The target is a DUF1292 domain-containing protein from Bacteria, and the surface to be covered is a patchwork. Along one helix, acidic residues (Asp56, Glu63) sit close to a basic one (Arg64), with Leu65, Met67 and Thr68 nearby. Beside it runs a strand where charge and grease follow each other closely: Arg4, Phe5, Glu6, Arg7. A binder has to answer each charge with its opposite, or at least avoid matching it with the same sign, while still finding enough greasy surface to hold on to. How would you divide that work among a few loops?

Target sequence: MPYRFEREARTPYSEVFIIEDEEGNEVGRVDIHFTPSVTYATLCVQDGMDEEAVQDLISQIDERLVMTTDPYREDFVVTVWKGREAGVYSDEDEETEEELDFEDTDNGHRR

The binder is a nanobody, a single antibody domain that reaches its target mainly through three loops, CDR1, CDR2 and CDR3. Residues are numbered straight along each chain, not by an antibody scheme.

Starting binder sequence: QVQLVESGGGLVQAGGSLRLSCAASESLSSLIAVGWFRQAPGPEREFVATIFLRSGKEYYRNSVKGRFTISRDNAKNTVYLQMNNMKPEDTAVYYCAAETLDGSSETVGYNYWGQGTQVTVSS

Folding the sequences together gives this model.
């Protein structure tokens, strides 16, 4: 199955994608770091994804996200973790709890 | 900008075969992937098959595995969907879609779509 990739962040030398299946269910995320020779990635996937599916996902990440950016990479090294996102913590979320306007009126922060 | 034109749709008896063609306005070597999607009456479009053009790797929806085959002809800039042993539930408008190297979108996926071709399978 072709995965969908939603870009969450991009720098000159890195990208972060949320990974969805064809039904729109989030199945993981990938953090990609481009170096002069080797491209490194950390791939986090749900526990239920079997080895064949992980290998397939890595191949799609390489072909669609890595080789399109750096076709001259010498190797693609992927560290795979299995699990679930426990939460997303940001400074901006705490700021918005105190007021209805998106103005910082105390020490809290918003997005 | 990529233009895609589907052809080969029509009426077929259950158990019959059709071959769809998707002609691309650009060389297939400039594309990441070409795939087929279909929409039956209703709001939801579903994935059918795709080919990744650098690796040659093919992906199929489970319900069409063993019946449908995706292929390409680089000289003609054309991708094909061979549909065998067709069933009434295969009745849909079939769309060709392409994924390109343009990475400006927040969502990486099929960026260009054809207008569709009707496939009808009679029982």
């Amino acid at each position: 199955m072709p995965y969908r990739f939603e870009r969450e962040a991009r720098t000159p030398y890195s990208e972060v994608f949320i990974i969805e299946d064809e039904e729109g269910n989030e199945v993981g995320r990938v953090d990609i770091h481009f170096t002069p020779s080797v491209t490194y990635a950390t791939l986090c996937v749900q526990d239920g994804m079997d080895e064949e599916a992980v290998q397939d996902l890595i191949s799609q990440i390489d072909e669609r996200l890595v080789m399109t950016t750096d076709p001259y990479r010498e190797d693609f090294v992927v560290t795979v973790w299995k699990g679930r996102e426990a939460g997303v913590y940001s400074d901006e979320d705490e700021e918005t709890e105190e007021e209805l306007d998106f103005e910082d009126t105390d020490n809290g922060h918003r997005r | 900008q990529v233009q895609l034109v589907e052809s080969g749709g029509g009426l077929v008896q259950a158990g019959g075969s059709l071959r769809l063609s998707c002609a691309a306005s650009e060389s297939l070597s400039s594309l990441i992937a070409v795939g087929w999607f279909r929409q039956a009456p209703g709001p939801e479009r579903e994935f059918v098959a795709t080919i990744f053009l650098r690796s040659g790797k093919e992906y199929y929806r489970n319900s069409v595995k063993g019946r449908f085959t995706i292929s390409r002809d680089n000289a003609k800039n054309t991708v094909y969907l061979q549909m065998n042993n067709m069933k009434p539930e295969d009745t849909a408008v079939y769309y060709c879609a392409a994924e390109t190297l343009d990475g400006s979108s927040e969502t990486v996926g099929y960026n260009y779509w054809g207008q569709g071709t009707q496939v009808t399978v009679s029982s």

Everything below, structures and verdicts alike, is a model's computed opinion of the interface; nothing has been measured at the bench. Each variant is compared with the baseline, meaning the best design so far, and a variant becomes the new baseline only when it is predicted to do better. Try to answer each question before reading on.

I'm tempted to drop Tyr110 to Trp, near the end of CDR3, from the panel. Would that mean missing a better binder?

No, it is predicted to bind about the same, so the baseline stays as it is. In the baseline, Tyr110 makes only slight contact with the target's Pro2. Trp110 makes no lasting contact at all. Both are large aromatic side chains at the rim of the interface, and the likely reading is that little depends on this position.

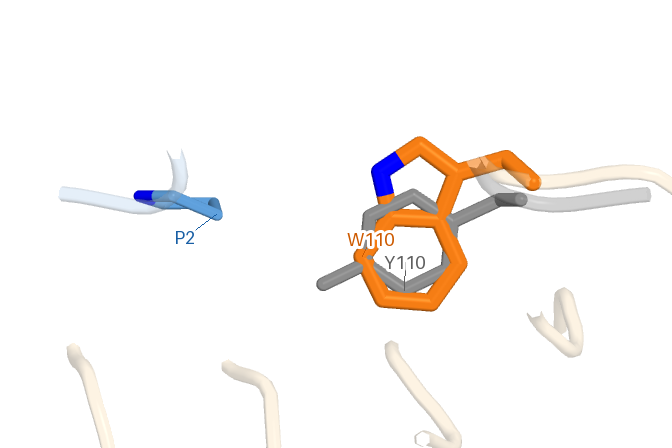
Close-up of Tyr110 to Trp near the target's Pro2, with the old side chain in gray, the new one in orange and the target in blue. Each close-up shows one of several predicted models, with close polar atoms joined by dashes; the text follows the consensus of the predictions, so the two can differ.

If the binder carried Ser55 to Gly, in CDR2, would its binding to the target get stronger?

No, it would weaken, and by a large margin in the prediction. Ser55 hydrogen-bonds to the target's Glu63 through both its backbone and its side chain. Glycine has no side chain to offer, and the model no longer settles on a reliable placement for the residue. The loss of that polar group, together with glycine's extra flexibility, is a plausible cause. The baseline keeps Ser55.

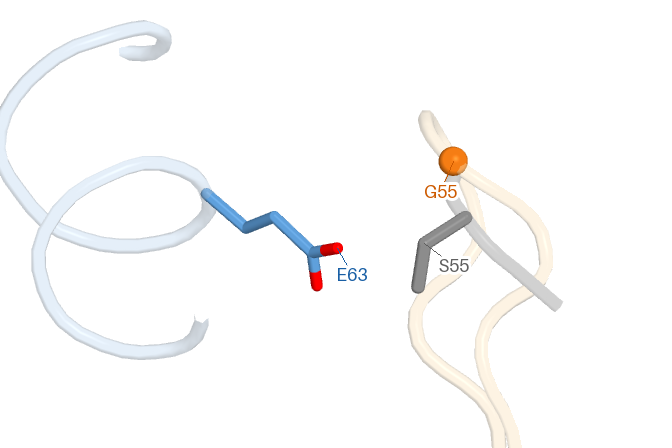
Close-up of Ser55 to Gly, with the target's Glu63.

Summarise the binding consequence of the Ile32 to Pro variant for the target.

Strongly reduced binding, according to the prediction. Ile32, in CDR1, rests against Arg64 and Thr68 on the target's helix. With Pro32 the modelled interface loses its definition, and no contact can be read with any trust. Proline is smaller than isoleucine and restricts the backbone, so it probably disturbs the loop as well as shrinking the greasy contact. Ile32 stays.

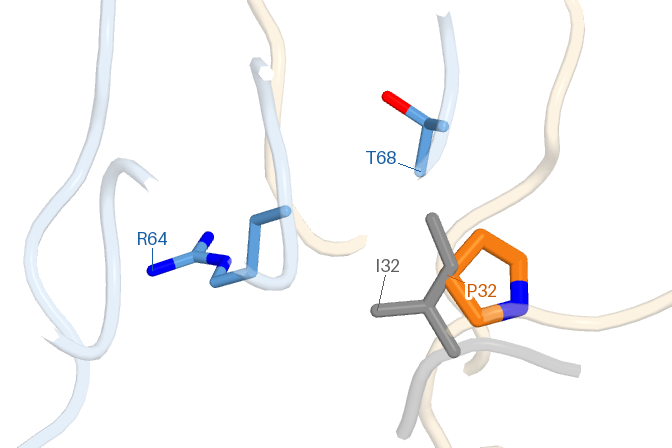
Close-up of Ile32 to Pro, with the target's Arg64 and Thr68.

Might the Val108 to Ser variant, changed in CDR3, be expected to bind the target more poorly?

Yes, much poorer binding is expected. Val108 does two jobs in the baseline: its backbone pairs with the backbone of the target's Phe5, and its side chain nestles against Phe17 and Leu65. For Ser108 the model gives no dependable arrangement. Serine is smaller and polar, which suits a greasy pocket badly, and that is the likeliest reason. Val108 is retained.

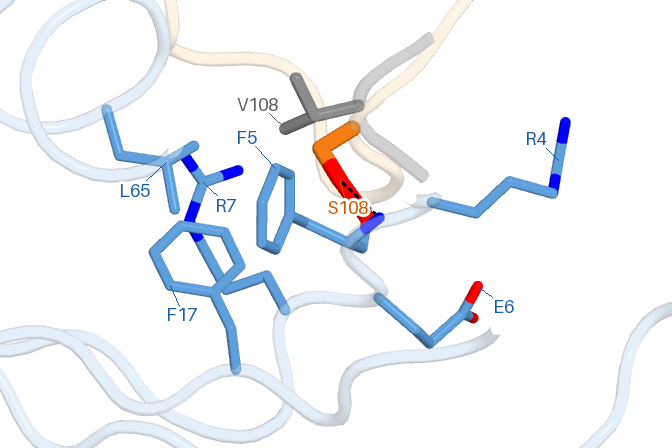
Close-up of Val108 to Ser, with the target's Arg4, Phe5, Glu6, Arg7, Phe17 and Leu65.

I'm tempted to drop Gly103 to Pro, in the middle of CDR3, from the panel. Would that mean missing a better binder?

Yes, keep it; it is predicted to bind better, and it becomes the new baseline. Gly103 has only light contact with the target's Arg7 and Arg10. Pro103 hydrogen-bonds to both arginines through its backbone, and elsewhere the binder's Arg54 now lies against Glu63. Glycine is the most flexible residue, so replacing it may help the loop hold a useful shape.

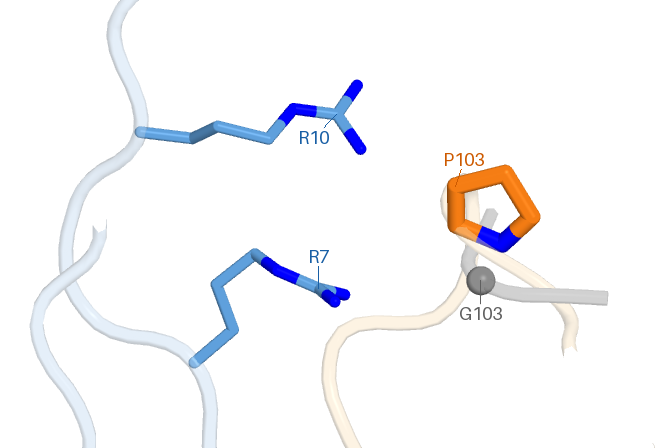
Close-up of Gly103 to Pro, with the target's Arg7 and Arg10.

If the binder carried Thr107 to Val, in CDR3, would its binding to the target get stronger?

No, predicted binding would stay about the same. Thr107 hydrogen-bonds to the target's Glu6 and lies against it. Val107 cannot make that side-chain hydrogen bond, and leans on Arg4 instead. The two side chains are close in size, so one modest contact seems to be traded for another. The baseline keeps Thr107.

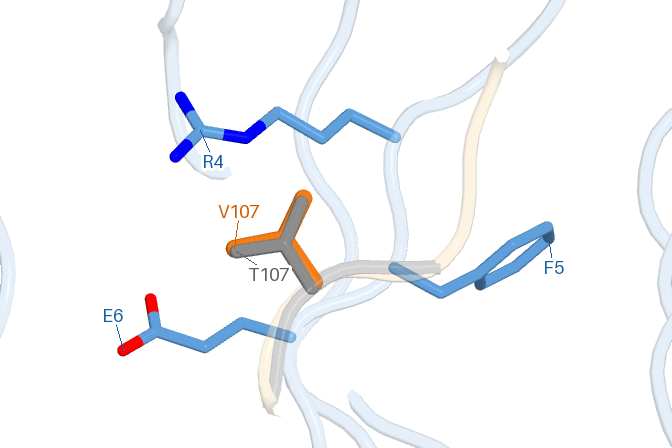
Close-up of Thr107 to Val, with the target's Arg4, Phe5 and Glu6.

Summarise the binding consequence of a variant with two substitutions, Ile32 to Tyr in CDR1 and Thr50 to Tyr in CDR2, for the target.

Binding is predicted to be greatly reduced. In the baseline, Ile32 covers Arg64 and Thr68, while Thr50 touches Pro2. Once both are tyrosine, neither position has a placement the model trusts. Two bulkier side chains arriving together may simply crowd the interface, but the pair was tried only as a pair, so the damage cannot be assigned to either one. Neither is carried forward.

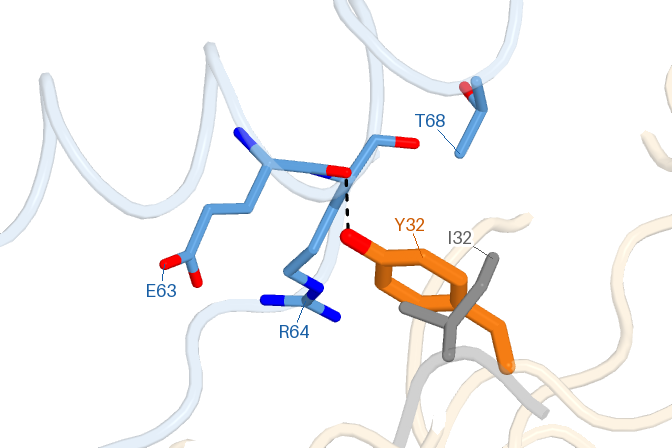
Close-up of Ile32 to Tyr, from the variant that also carries Thr50 to Tyr, with the target's Glu63, Arg64 and Thr68.

Might the Pro103 to Ala variant be expected to bind the target more poorly?

No; predicted binding should be similar. This substitution returns to the CDR3 position that was glycine in the starting design. Ala103 keeps the backbone hydrogen bond to Arg10 but loses the one to Arg7, and Arg54 gives up its backbone hydrogen bond to Glu63. Since the verdict hardly moves, those two bonds are probably not decisive. Alanine, like proline, is less flexible than glycine, which may be what matters here. Pro103 stays in the baseline.

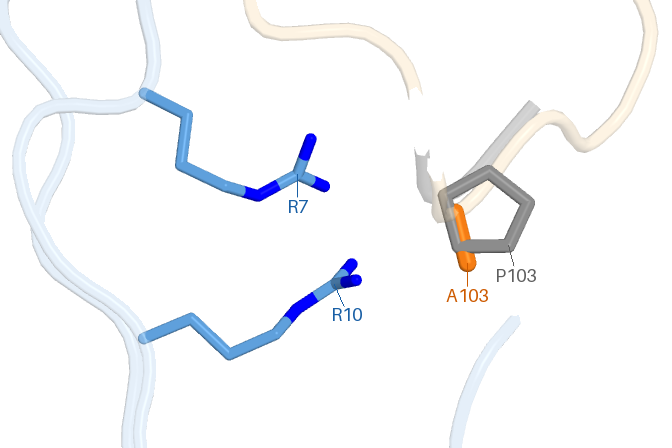
Close-up of Pro103 to Ala, with the target's Arg7 and Arg10.

I'm tempted to drop Phe52 to Leu, in CDR2, from the panel. Would that mean missing a better binder?

No, it is predicted to bind about the same. Phe52 lies across Gln60, Glu63 and Arg64 on the target's helix. Leu52 still covers Glu63 and Arg64, giving up only Gln60. Both side chains are greasy and fairly large, so it seems the position needs hydrophobic bulk more than an aromatic ring. The baseline goes on with Phe52.

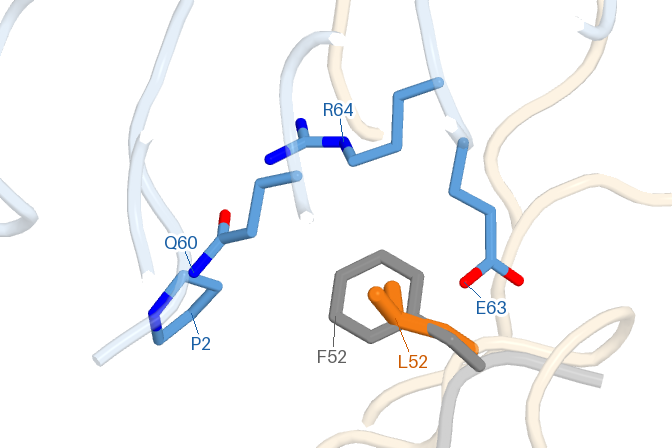
Close-up of Phe52 to Leu, with the target's Pro2, Gln60, Glu63 and Arg64.

If the binder carried Asp102 to Ser, in CDR3, would its binding to the target get stronger?

No, it is predicted to weaken. The contacts do not explain why: both Asp102 and Ser102 only graze the target's Arg7. What does change is charge. Aspartate is negative and serine is neutral, and with the positive Arg7 and Arg10 in the neighbourhood, a longer-range attraction may be lost. That is a guess, not something the contacts show. Asp102 stays.

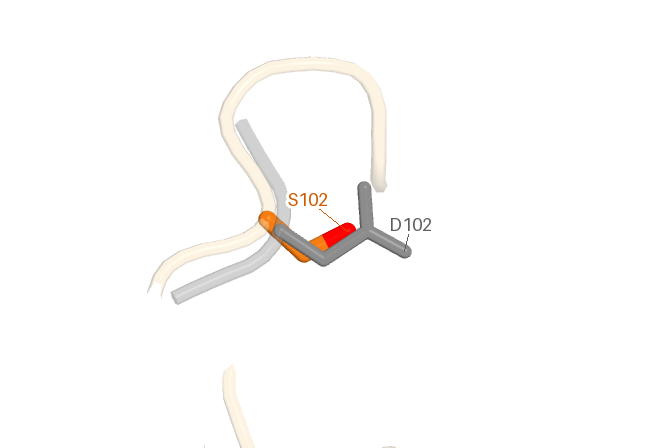
Close-up of Asp102 to Ser, where no target residue is close enough to be drawn.

Summarise the binding consequence of the Ser55 to Asn variant for the target.

Enhanced binding, in the prediction, so Asn55 joins Pro103 in the baseline. The contact list alone would not have told you this. Ser55's hydrogen bonds to Glu63 disappear, as does Arg54's backbone hydrogen bond to the same residue, and in their place Asn55 lies against Glu63. Asparagine is larger than serine and still polar, so fuller coverage of Glu63 may make up for the missing bonds.

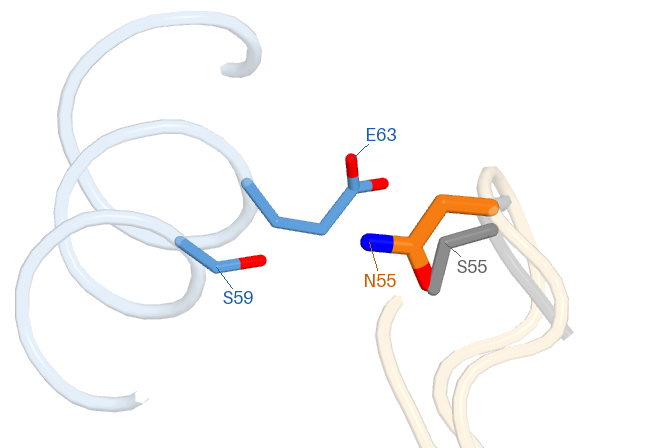
Close-up of Ser55 to Asn, with the target's Ser59 and Glu63.

Might the Glu99 to Tyr variant, changed in CDR3, be expected to bind the target more poorly?

Yes, far poorer binding is expected. Glu99 forms a salt bridge with the target's Arg64, negative against positive. Tyrosine carries no charge to replace it, and the model finds no trustworthy position for Tyr99. Losing the charge partner is the simplest explanation, though tyrosine's bulk could add to the trouble. Glu99 remains.

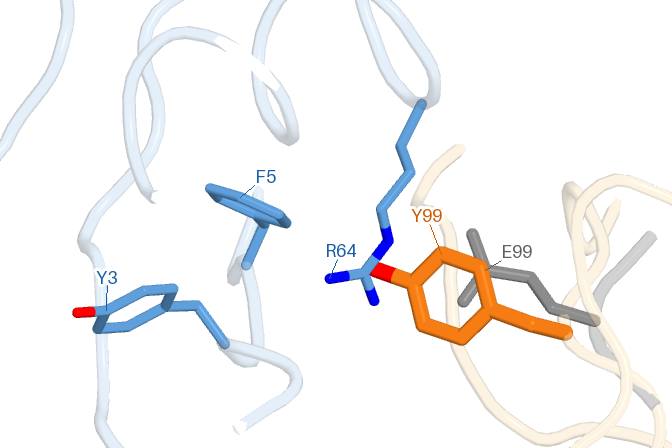
Close-up of Glu99 to Tyr, with the variant laid onto the earlier design's pose and the target's Tyr3, Phe5 and Arg64 drawn.

I'm tempted to drop Phe52 to Asp from the panel. Would that mean missing a better binder?

No, drop it; binding is predicted to decline sharply. This is the CDR2 position where leucine came out level with phenylalanine. In the current baseline, Phe52 covers Gln60 and Arg64. Asp52 is small and negatively charged, and its modelled placement cannot be relied on. Arg64 might seem to welcome an acid, yet the lost greasy surface, with acidic Glu63 also close by, probably outweighs any such gain. Phe52 stays.

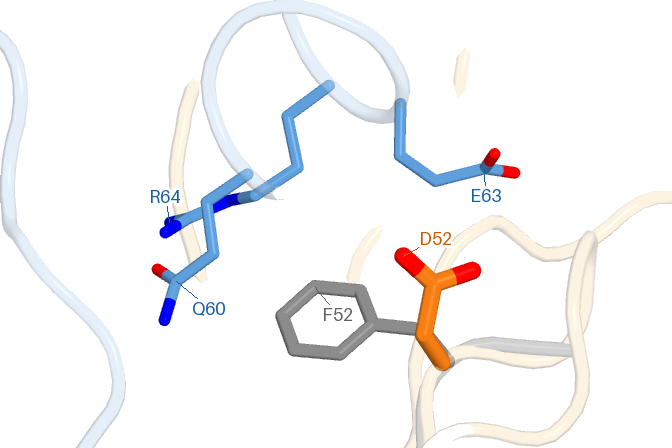
Close-up of Phe52 to Asp, with the variant laid onto the earlier design's pose and the target's Gln60, Glu63 and Arg64 drawn.

If the binder carried Val108 to Thr, in CDR3, would its binding to the target get stronger?

No, it is predicted to weaken severely. Val108 still pairs backbone to backbone with Phe5, and its side chain now rests on Phe5 and Leu65. Threonine is nearly the same size as valine but carries a hydroxyl group, and the model cannot place it with any certainty. As with serine here, polarity in a greasy spot is the likely fault. Val108 holds its place.

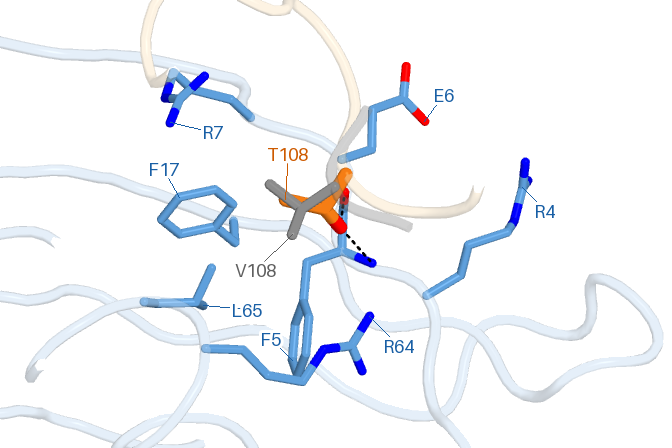
Close-up of Val108 to Thr, with the target's Arg4, Phe5, Glu6, Arg7, Phe17, Arg64 and Leu65.

Summarise the binding consequence of a variant joining Ile32 to Met in CDR1 with Tyr59 to Glu in CDR2, for the target.

Much reduced binding is predicted. Met32 moves its contact from Thr68 to Arg64. Tyr59 had been resting on Asp56; Glu59 hydrogen-bonds to Gln60 but puts a negative charge close to that negative aspartate. Elsewhere Pro103 gains a backbone hydrogen bond to Arg7, while Arg54 no longer lies against Glu63. Repulsion between like charges is a reasonable suspect, but the two substitutions were never separated. The baseline keeps Ile32 and Tyr59.

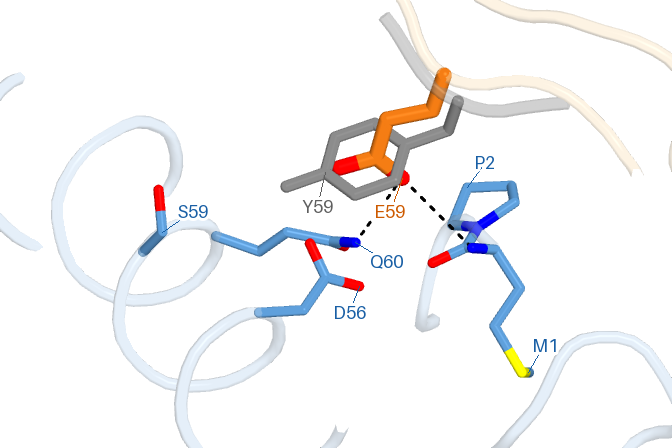
Close-up of Tyr59 to Glu, from the variant that also carries Ile32 to Met, with the target's Met1, Pro2, Asp56, Ser59 and Gln60.

Might a variant with two CDR3 substitutions, Ser104 to Asp and Glu106 to Asp, be expected to bind the target more poorly?

No; it should bind better, by the model's reckoning, and both substitutions enter the baseline. Position 104 has no lasting contact with the target before or after. At 106, glutamate's backbone pairs with that of Arg7; Asp106 keeps this pairing and adds a salt bridge and side-chain packing on Arg7. Phe47's contact with Glu22 is lost. The new salt bridge is an attractive explanation, but since the two changes came together, Asp104 may contribute too.

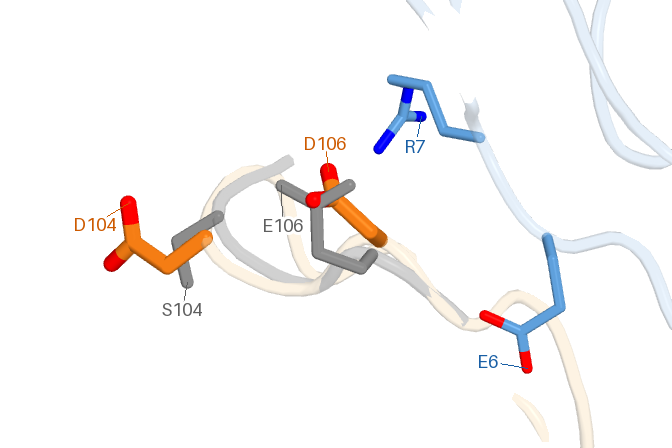
Close-up of Glu106 to Asp and Ser104 to Asp, with the target's Glu6 and Arg7.

I'm tempted to drop Asn55 to Ser, a return to the original CDR2 residue, from the panel. Would that mean missing a better binder?

No, drop it; binding is predicted to decline. Ser55 recovers its backbone and side-chain hydrogen bonds to Glu63, Arg54 regains its backbone bond there, and Phe52 touches Glu63 again. Against that, the binder's Arg61 loses its salt bridge with Glu22. More hydrogen bonds, then, do not bring a better verdict. The larger asparagine may simply fit better, and it stays in the baseline.

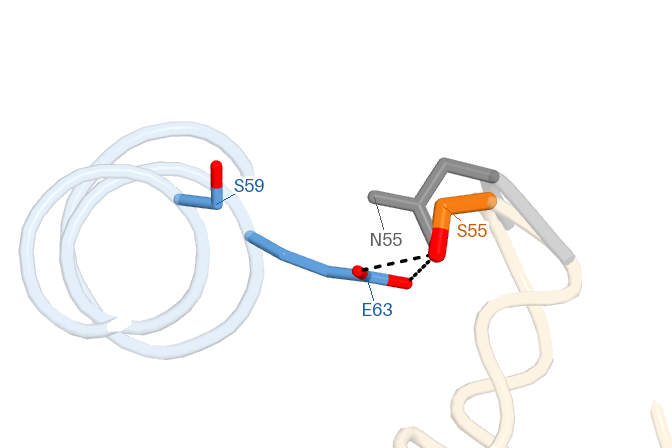
Close-up of Asn55 to Ser, with the target's Ser59 and Glu63.

The best design overall is therefore the baseline as it now stands: the starting nanobody with Ser55 to Asn, Gly103 to Pro, Ser104 to Asp and Glu106 to Asp. It is predicted to bind far better than the starting design, through an interface the model places with confidence.

Final binder sequence: QVQLVESGGGLVQAGGSLRLSCAASESLSSLIAVGWFRQAPGPEREFVATIFLRNGKEYYRNSVKGRFTISRDNAKNTVYLQMNNMKPEDTAVYYCAAETLDPDSDTVGYNYWGQGTQVTVSS

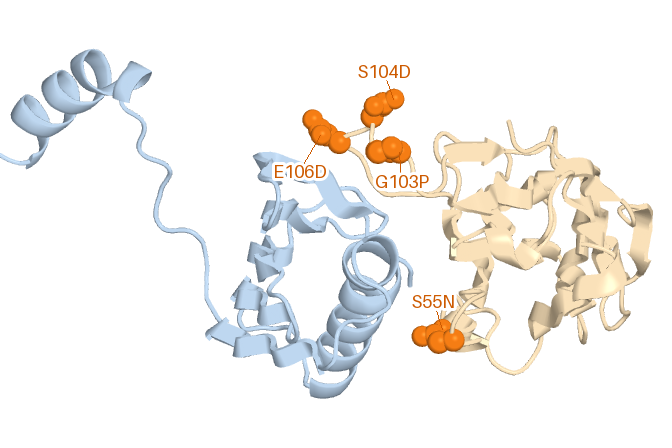
The whole final complex, with the target in pale blue, the binder in pale orange and the side chains that differ from the start shown as orange spheres.

What does this target want from a binder? The predictions favor a greasy anchor at position 108, where valine meets Phe5 and Leu65 and where serine and threonine both fail badly. They favor hydrophobic bulk at 52, phenylalanine or leucine but not aspartate, over Gln60 and Arg64. Position 32 also seems to suit isoleucine: proline there is strongly disfavored, while tyrosine and methionine were seen only alongside other changes.

The charges need matching partners. Glutamate at 99 answers Arg64, and neutral tyrosine does not replace it. An acid at 106 faces Arg7, with aspartate looking better than glutamate, though that gain is shared with Asp104. Aspartate at 102 is preferred to serine for reasons the contacts leave open. Near Asp56, a negative charge at 59 is best avoided, a caution that rests on a double change.

Position 55 favors asparagine over serine, and serine over glycine, beside Glu63. Position 103 favors proline or alanine over glycine. Positions 107 and 110 look more forgiving, since valine and tryptophan there change little. Above all, keep polar groups out of the greasy contacts, keep like charges apart, and don't judge a variant by counting its hydrogen bonds.